The target was a bacterial Nudix hydrolase domain-containing protein.

Target sequence: MTDKTSAGVLLFRRTNGETIEVLLGHMGGPFFARKDDGAWSIPKGEYEPELEDARAAASREFHEELGLFVPPGDWIPLGDVRYGSGRGKKTLTVWAVESDLDLTDMVPGTFEMEWPPRSGKQATFPEIDRADWFDLATAQQKLGTGQRPYLERLREHLAQA

Starting minibinder: MSPNELLLKYASKVFEFMEKNDDEEEGEEFVEKSMDDFADELEELFGDEEYGISVDDVKSALKDAVEENYDDFEERKRKR

A model of the two together, with the target as the first chain:
Amino acid sequence: MTDKTSAGVLLFRRTNGETIEVLLGHMGGPFFARKDDGAWSIPKGEYEPELEDARAAASREFHEELGLFVPPGDWIPLGDVRYGSGRGKKTLTVWAVESDLDLTDMVPGTFEMEWPPRSGKQATFPEIDRADWFDLATAQQKLGTGQRPYLERLREHLAQA
Amino acid sequence: MSPNELLLKYASKVFEFMEKNDDEEEGEEFVEKSMDDFADELEELFGDEEYGISVDDVKSALKDAVEENYDDFEERKRKR
């Protein structure tokens, strides 16, 4: 079984009444601590679609990754993006929610791995080591290319409103 | 398998190579020589687009891991 589904929430906010910013999380771990461009992601996670609704999964994963709940608000569907190599396709489904979330109390989920290499020592790392707000142009550079369509879809949705 | 787990697998192979060859500069050369194999597996399991990670990013991360941990590695090697 190689196909996987993930769901996520793209928070966005308006600053100075006009500028749209989105909330992204930075990949944790010792290999990515100093990488910036391409190392940020929409908070998301895998789920089993036969066992869990995609919106429920998006909420759960947002909380697991950041330690914060998705704030109340209307969920704007941004649809699916498919990526991955030919043996296993992954589908990401994202909703946008307008909110100004305070990140002060963020408590990311963690993982363990051997570090340094071949040391026999286990170290603990955050899955998301920081989160921040970026305007849409900056967010384009921060995200991996597979998630960038969501920025344009958000822009298009907001231009129609 | 996460990108961190995959990179640890490859970093461990680099350090194992350096343990066996007793040559400080060979680790970074080993990274260069092995990148075709690493890149093939990286694309098969993850694809650049999912995580924003290119072959150059992997190469840089592996070389950084060698550089950042070299003193600890050398002390461990000398105490063997």

All structures and outcomes were computed, not measured, with each effect judged by scoring a predicted interface.

## Step 1: Asn4 and Leu7

Changing binder Asn4 to Val and Leu7 to Phe was predicted to impair binding severely, so the starting design remained the baseline. In helix 1, Asn4 had hydrogen-bonded to the backbone of target Gly28, while Leu7 lay against target Phe31 and Phe32. The variant could not be placed reliably. Valine lacks asparagine's polar amide and phenylalanine needs extra room, so either may have been responsible.

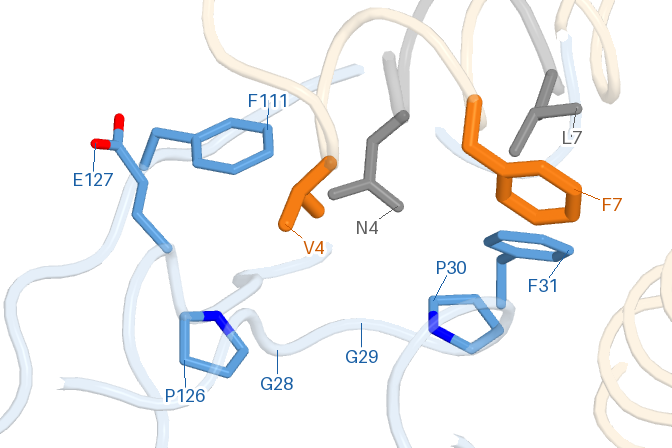
Asn4 to Val and Leu7 to Phe, with old side chains gray, new ones orange, and target residues including Gly28, Phe31 and Phe111 blue. Only one of the repeated predictions is pictured each time, with dashes for its possible hydrogen bonds; only those that persist from model to model count as bonds in the text.

## Step 2: Glu43

Glu43 to His left predicted binding essentially unchanged and was not kept. Neither side chain at this helix 2 position touched the target consistently, which probably explains the indifference.

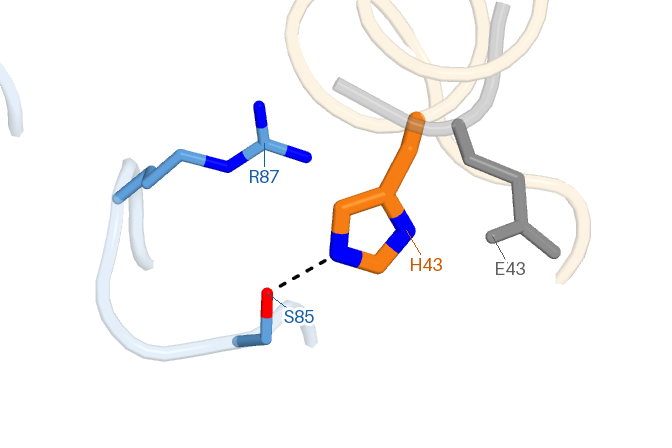
Glu43 to His, with target Ser85 and Arg87.

## Step 3: Asn4 and Leu8

The calculation strongly disfavored Asn4 to Met with Leu8 to Phe, and both were dropped. Leu8, in helix 1, had rested on target Met113, Glu114, Trp115 and Pro117. No dependable binding arrangement emerged. Methionine could not have reproduced the hydrogen bond to target Gly28, but this step did not separate the substitutions.

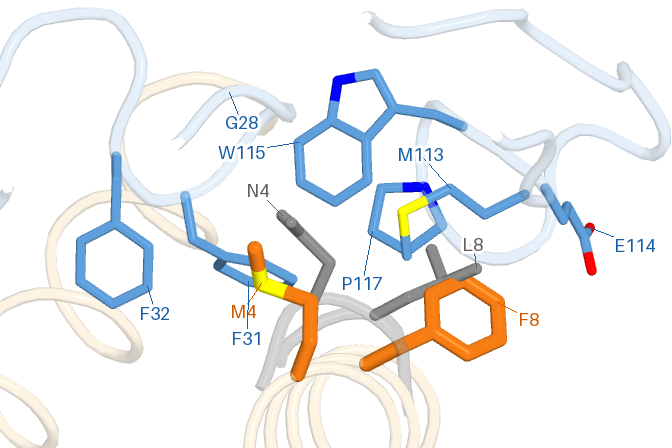
Asn4 to Met and Leu8 to Phe, with target Gly28, Met113, Trp115 and Pro117.

## Step 4: Asn4 and Glu49

Asn4 to Phe with Glu49 to Leu was predicted to destabilize the complex greatly, and the baseline stood. Glu49, in the binder's loop, had bonded backbone to backbone with target Gly146. Leucine could in principle do likewise, making the lost amide at position 4 the likelier cause, although the variant's placement was too uncertain to tell.

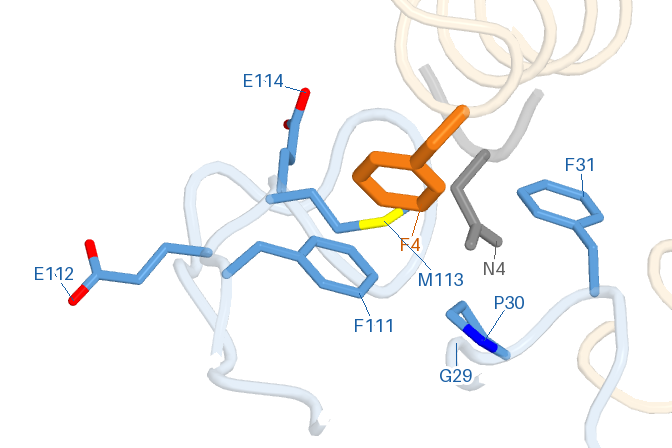
Asn4 to Phe, overlaid on the baseline pose, with target Pro30, Phe31, Phe111 and Met113.

## Step 5: Phe15 and Asp57

Together, Phe15 to Asp and Asp57 to Trp were predicted to strengthen binding greatly, giving a new baseline. In helix 1, Phe15 had touched target Pro117 and Arg118, whereas aspartate gave up the proline and formed a salt bridge with the arginine. In helix 3, position 57 lost its salt bridge to target Lys35 but stayed against it, plausibly because an indole suits lysine's hydrocarbon stem. Binder Asn4 also gained a hydrogen bond to the backbone of target Phe31. Neither substitution could be credited alone.

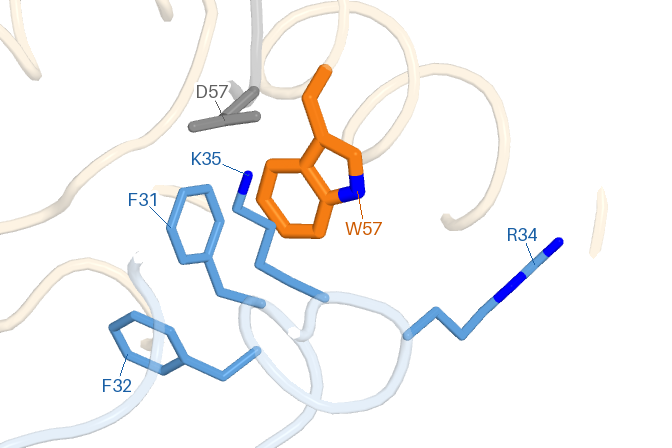
Asp57 to Trp, with target Phe31, Phe32, Arg34 and Lys35.

## Step 6: Leu8 and Trp57

Leu8 to Gln with Trp57 to Gly was far inferior by the score and was discarded. The binder had no well-defined position. Glutamine brought polarity to a site that had faced target Met113 and Trp115, and glycine removed the ring beside target Lys35, so both may have cost nonpolar contact.

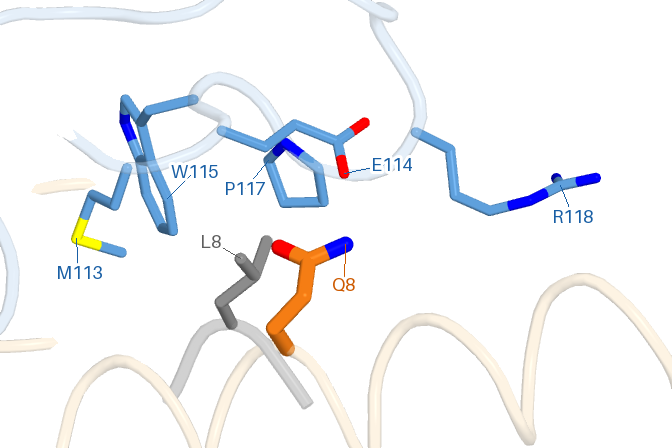
Leu8 to Gln, overlaid on the baseline pose, with target Met113, Trp115 and Pro117.

## Step 7: Leu42

Leu42 to Phe was predicted to improve binding and joined the baseline. Both side chains reached from helix 2 to target Phe31, but the aromatic ring presumably met it better. Binder Glu50 also gained backbone hydrogen bonds to target Thr145 and Gly146, while binder Glu49 lost contact with target Tyr83 and Gly84.

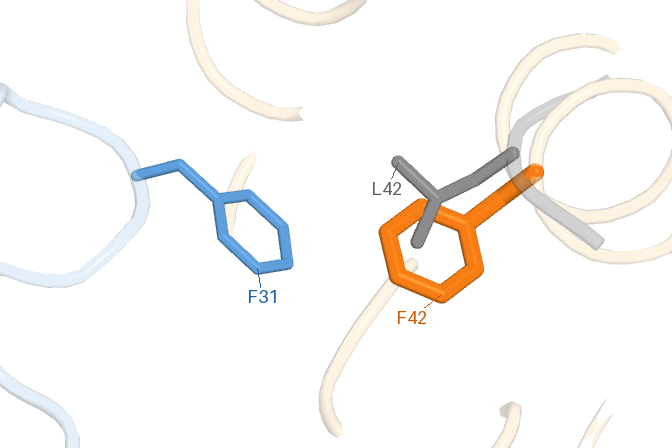
Leu42 to Phe, with target Phe31.

## Step 8: Leu7 and Glu49

Combining Leu7 to Ala with Glu49 to Arg was predicted to weaken binding sharply, and neither was retained. Leu7 had spanned target Pro30, Phe31 and Trp115, of which alanine reached only Phe31. Arg49 preserved the backbone bond to target Gly146, although binder Glu50 lost its own. Reduced hydrophobic contact was a plausible cause, but the charge reversal may have contributed.

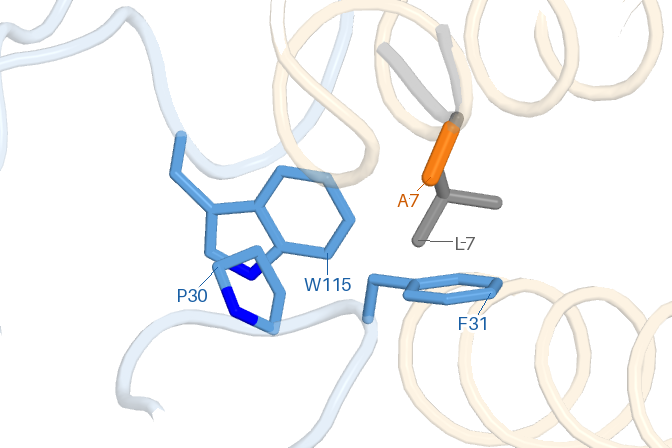
Leu7 to Ala, with target Pro30, Phe31 and Trp115.

## Step 9: Asp15 and Asp64

Asp15 to Phe with Asp64 to Lys was favored by the calculation and became the baseline. The restored Phe15 lay on target Pro117, while binder Glu16 took over the salt bridge to target Arg118. In helix 3, Lys64 touched target Arg34 in place of aspartate's salt bridge, an exchange whose chemistry offered no obvious benefit. Although the effects were not separated, Asp15 was evidently dispensable.

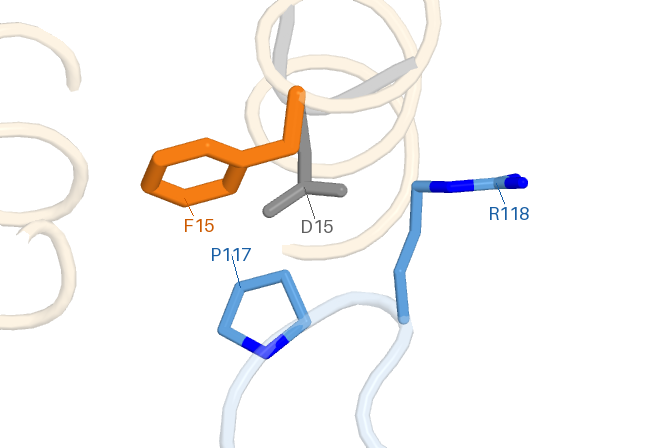
Asp15 to Phe, with target Pro117 and Arg118.

## Step 10: Glu49

By the score, Glu49 to Tyr was comparable to the baseline, which stayed in place. The hydrogen bond to the backbone of target Gly84 disappeared, but the main-chain bond to target Gly146 survived, suggesting that this side chain mattered little.

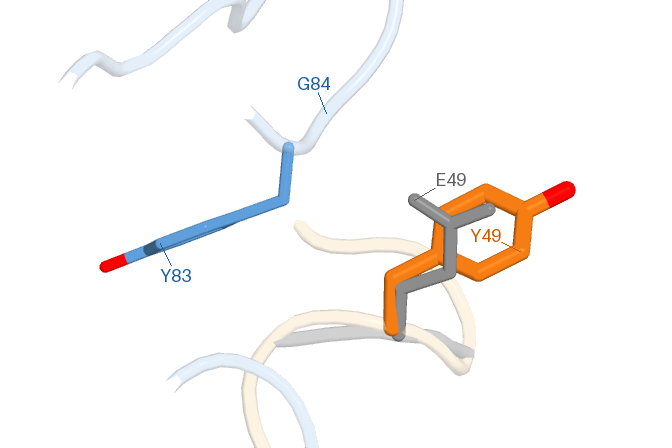
Glu49 to Tyr, with target Tyr83 and Gly84.

## Step 11: Ile53 and Asn69

Ile53 to Trp with Asn69 to Phe was predicted to destabilize the complex and was set aside. From the loop, Trp53 still met target Phe31 and Lys35, and added Phe32, Gly38, Ala39 and a bond to the Asp37 backbone. In helix 3, Phe69 added target Trp115. However, binder Ala65, Glu68 and Asp72 lost their contacts with target Trp115, Arg34 and Pro116, respectively. The added bulk may have displaced that helix.

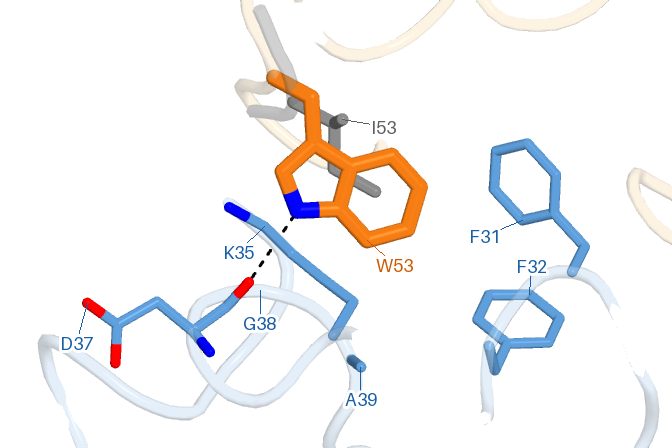
Ile53 to Trp, with target Phe31, Phe32, Lys35 and Asp37.

## Step 12: Tyr51 and Trp57

Changing Tyr51 to Asp and Trp57 to Phe was predicted to impair binding greatly, so the baseline held. Phe57 retained contact with target Phe31 and Lys35. Asp51, however, lost tyrosine's contacts with target Met27 and Phe32 and its backbone bond to Thr145. Binder Glu50 also lost its backbone bonds to the target. This suggested, without isolating it, that the tyrosine anchored the loop on a nonpolar patch unsuited to a carboxylate.

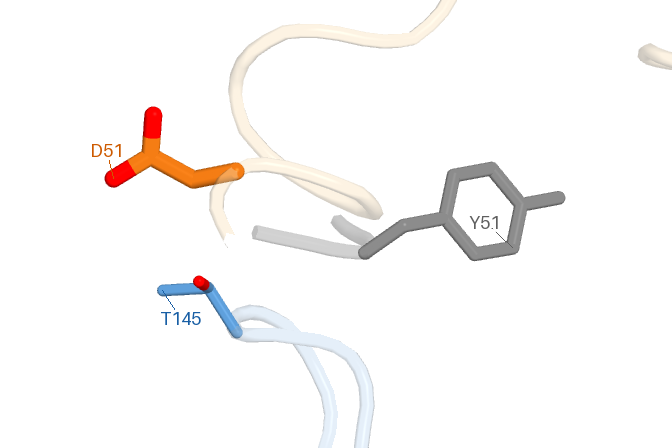
Tyr51 to Asp, with the old binder overlaid on the new pose beside target Thr145.

## Step 13: Asn4 and Leu7

Asn4 to Tyr with Leu7 to Ile was heavily disfavored by the calculation and was not adopted. Asn4 had bonded to the backbones of target Gly28 and Phe31, and the variant found no convincing fit. Tyrosine was probably too large to substitute there, though isoleucine's branching may also have disturbed packing.

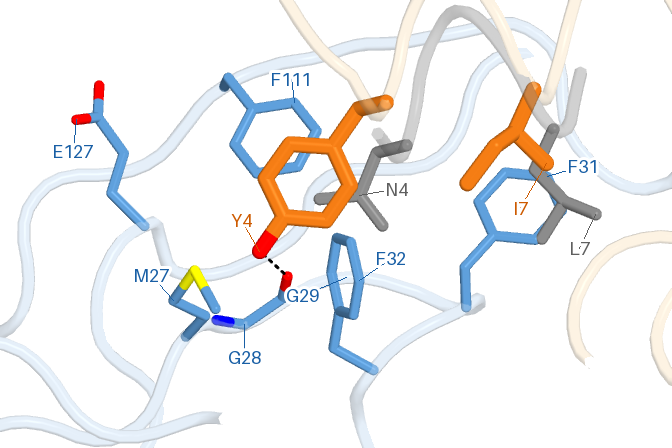
Asn4 to Tyr and Leu7 to Ile, with target Gly28, Gly29, Phe31 and Phe32.

## Step 14: Leu8 and Gly52

The pair Leu8 to Ile and Gly52 to Glu was inferior by the score and was dropped. Ile8 lost contact with target Glu114. In the loop, Glu52 replaced glycine's backbone hydrogen bond to target Thr145 with a salt bridge to target Arg148, and binder Glu50 lost its backbone bonds to target Thr145 and Gly146. That pairing may have depended on glycine's flexibility.

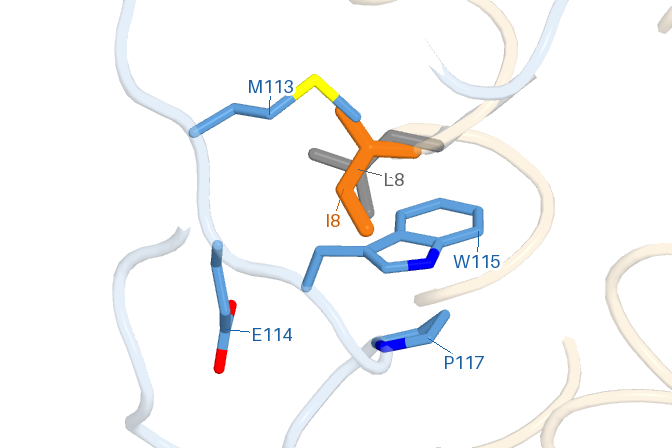
Leu8 to Ile, with target Met113, Glu114, Trp115 and Pro117.

## Step 15: Leu8

Leu8 to Phe alone was predicted to have little effect on binding and was not carried forward. Like leucine, phenylalanine covered target Met113, Glu114, Trp115 and Pro117. This tolerance implicated Asn4 to Met in step 3, albeit on a different baseline.

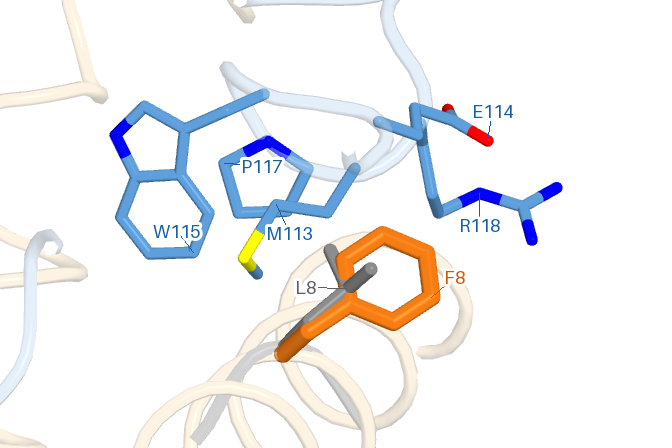
Leu8 to Phe, with target Met113, Glu114, Trp115, Pro117 and Arg118.

## The resulting design

The best design, from step 9, carried Leu42 to Phe, Asp57 to Trp and Asp64 to Lys. It was far superior to the start by the score, and its interface was predicted with confidence.

Final sequence: MSPNELLLKYASKVFEFMEKNDDEEEGEEFVEKSMDDFADEFEELFGDEEYGISVDWVKSALKKAVEENYDDFEERKRKR

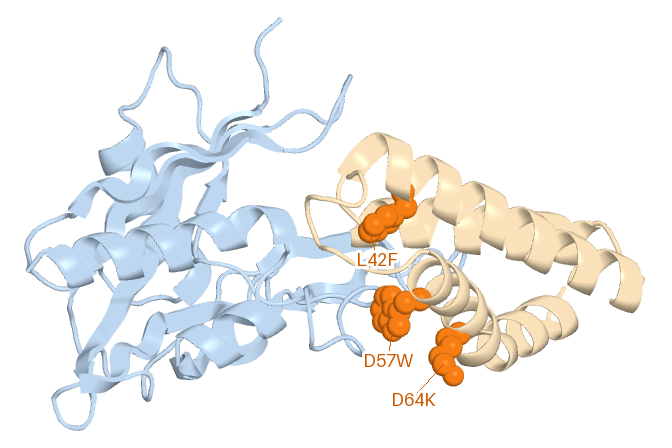
The final complex, with the target pale blue, the binder pale orange and side chains differing from the start as orange spheres.

The predictions favored surrounding target Phe31 with nonpolar binder side chains, notably Leu7, Phe42, Ile53 and Trp57. Binder position 8 accepted leucine or phenylalanine against target Met113 and Trp115. The compact amide of binder Asn4 appeared to suit the target backbone at Gly28 and Phe31: every variant replacing it fared much worse, though each carried another substitution. Binder Glu50, Tyr51 and Gly52 held the loop against target Thr145 and Gly146, while acidic side chains met target Arg34, Lys90 and Arg118.

On the evidence of paired substitutions, the predictions argued against shrinking binder Leu7, making position 8 polar, removing the ring at 57, charging 51 or 52, or enlarging 53 and 69 together. They tended to favor preserved backbone hydrogen bonds and well-fitted nonpolar contacts over simply adding bulk or salt bridges.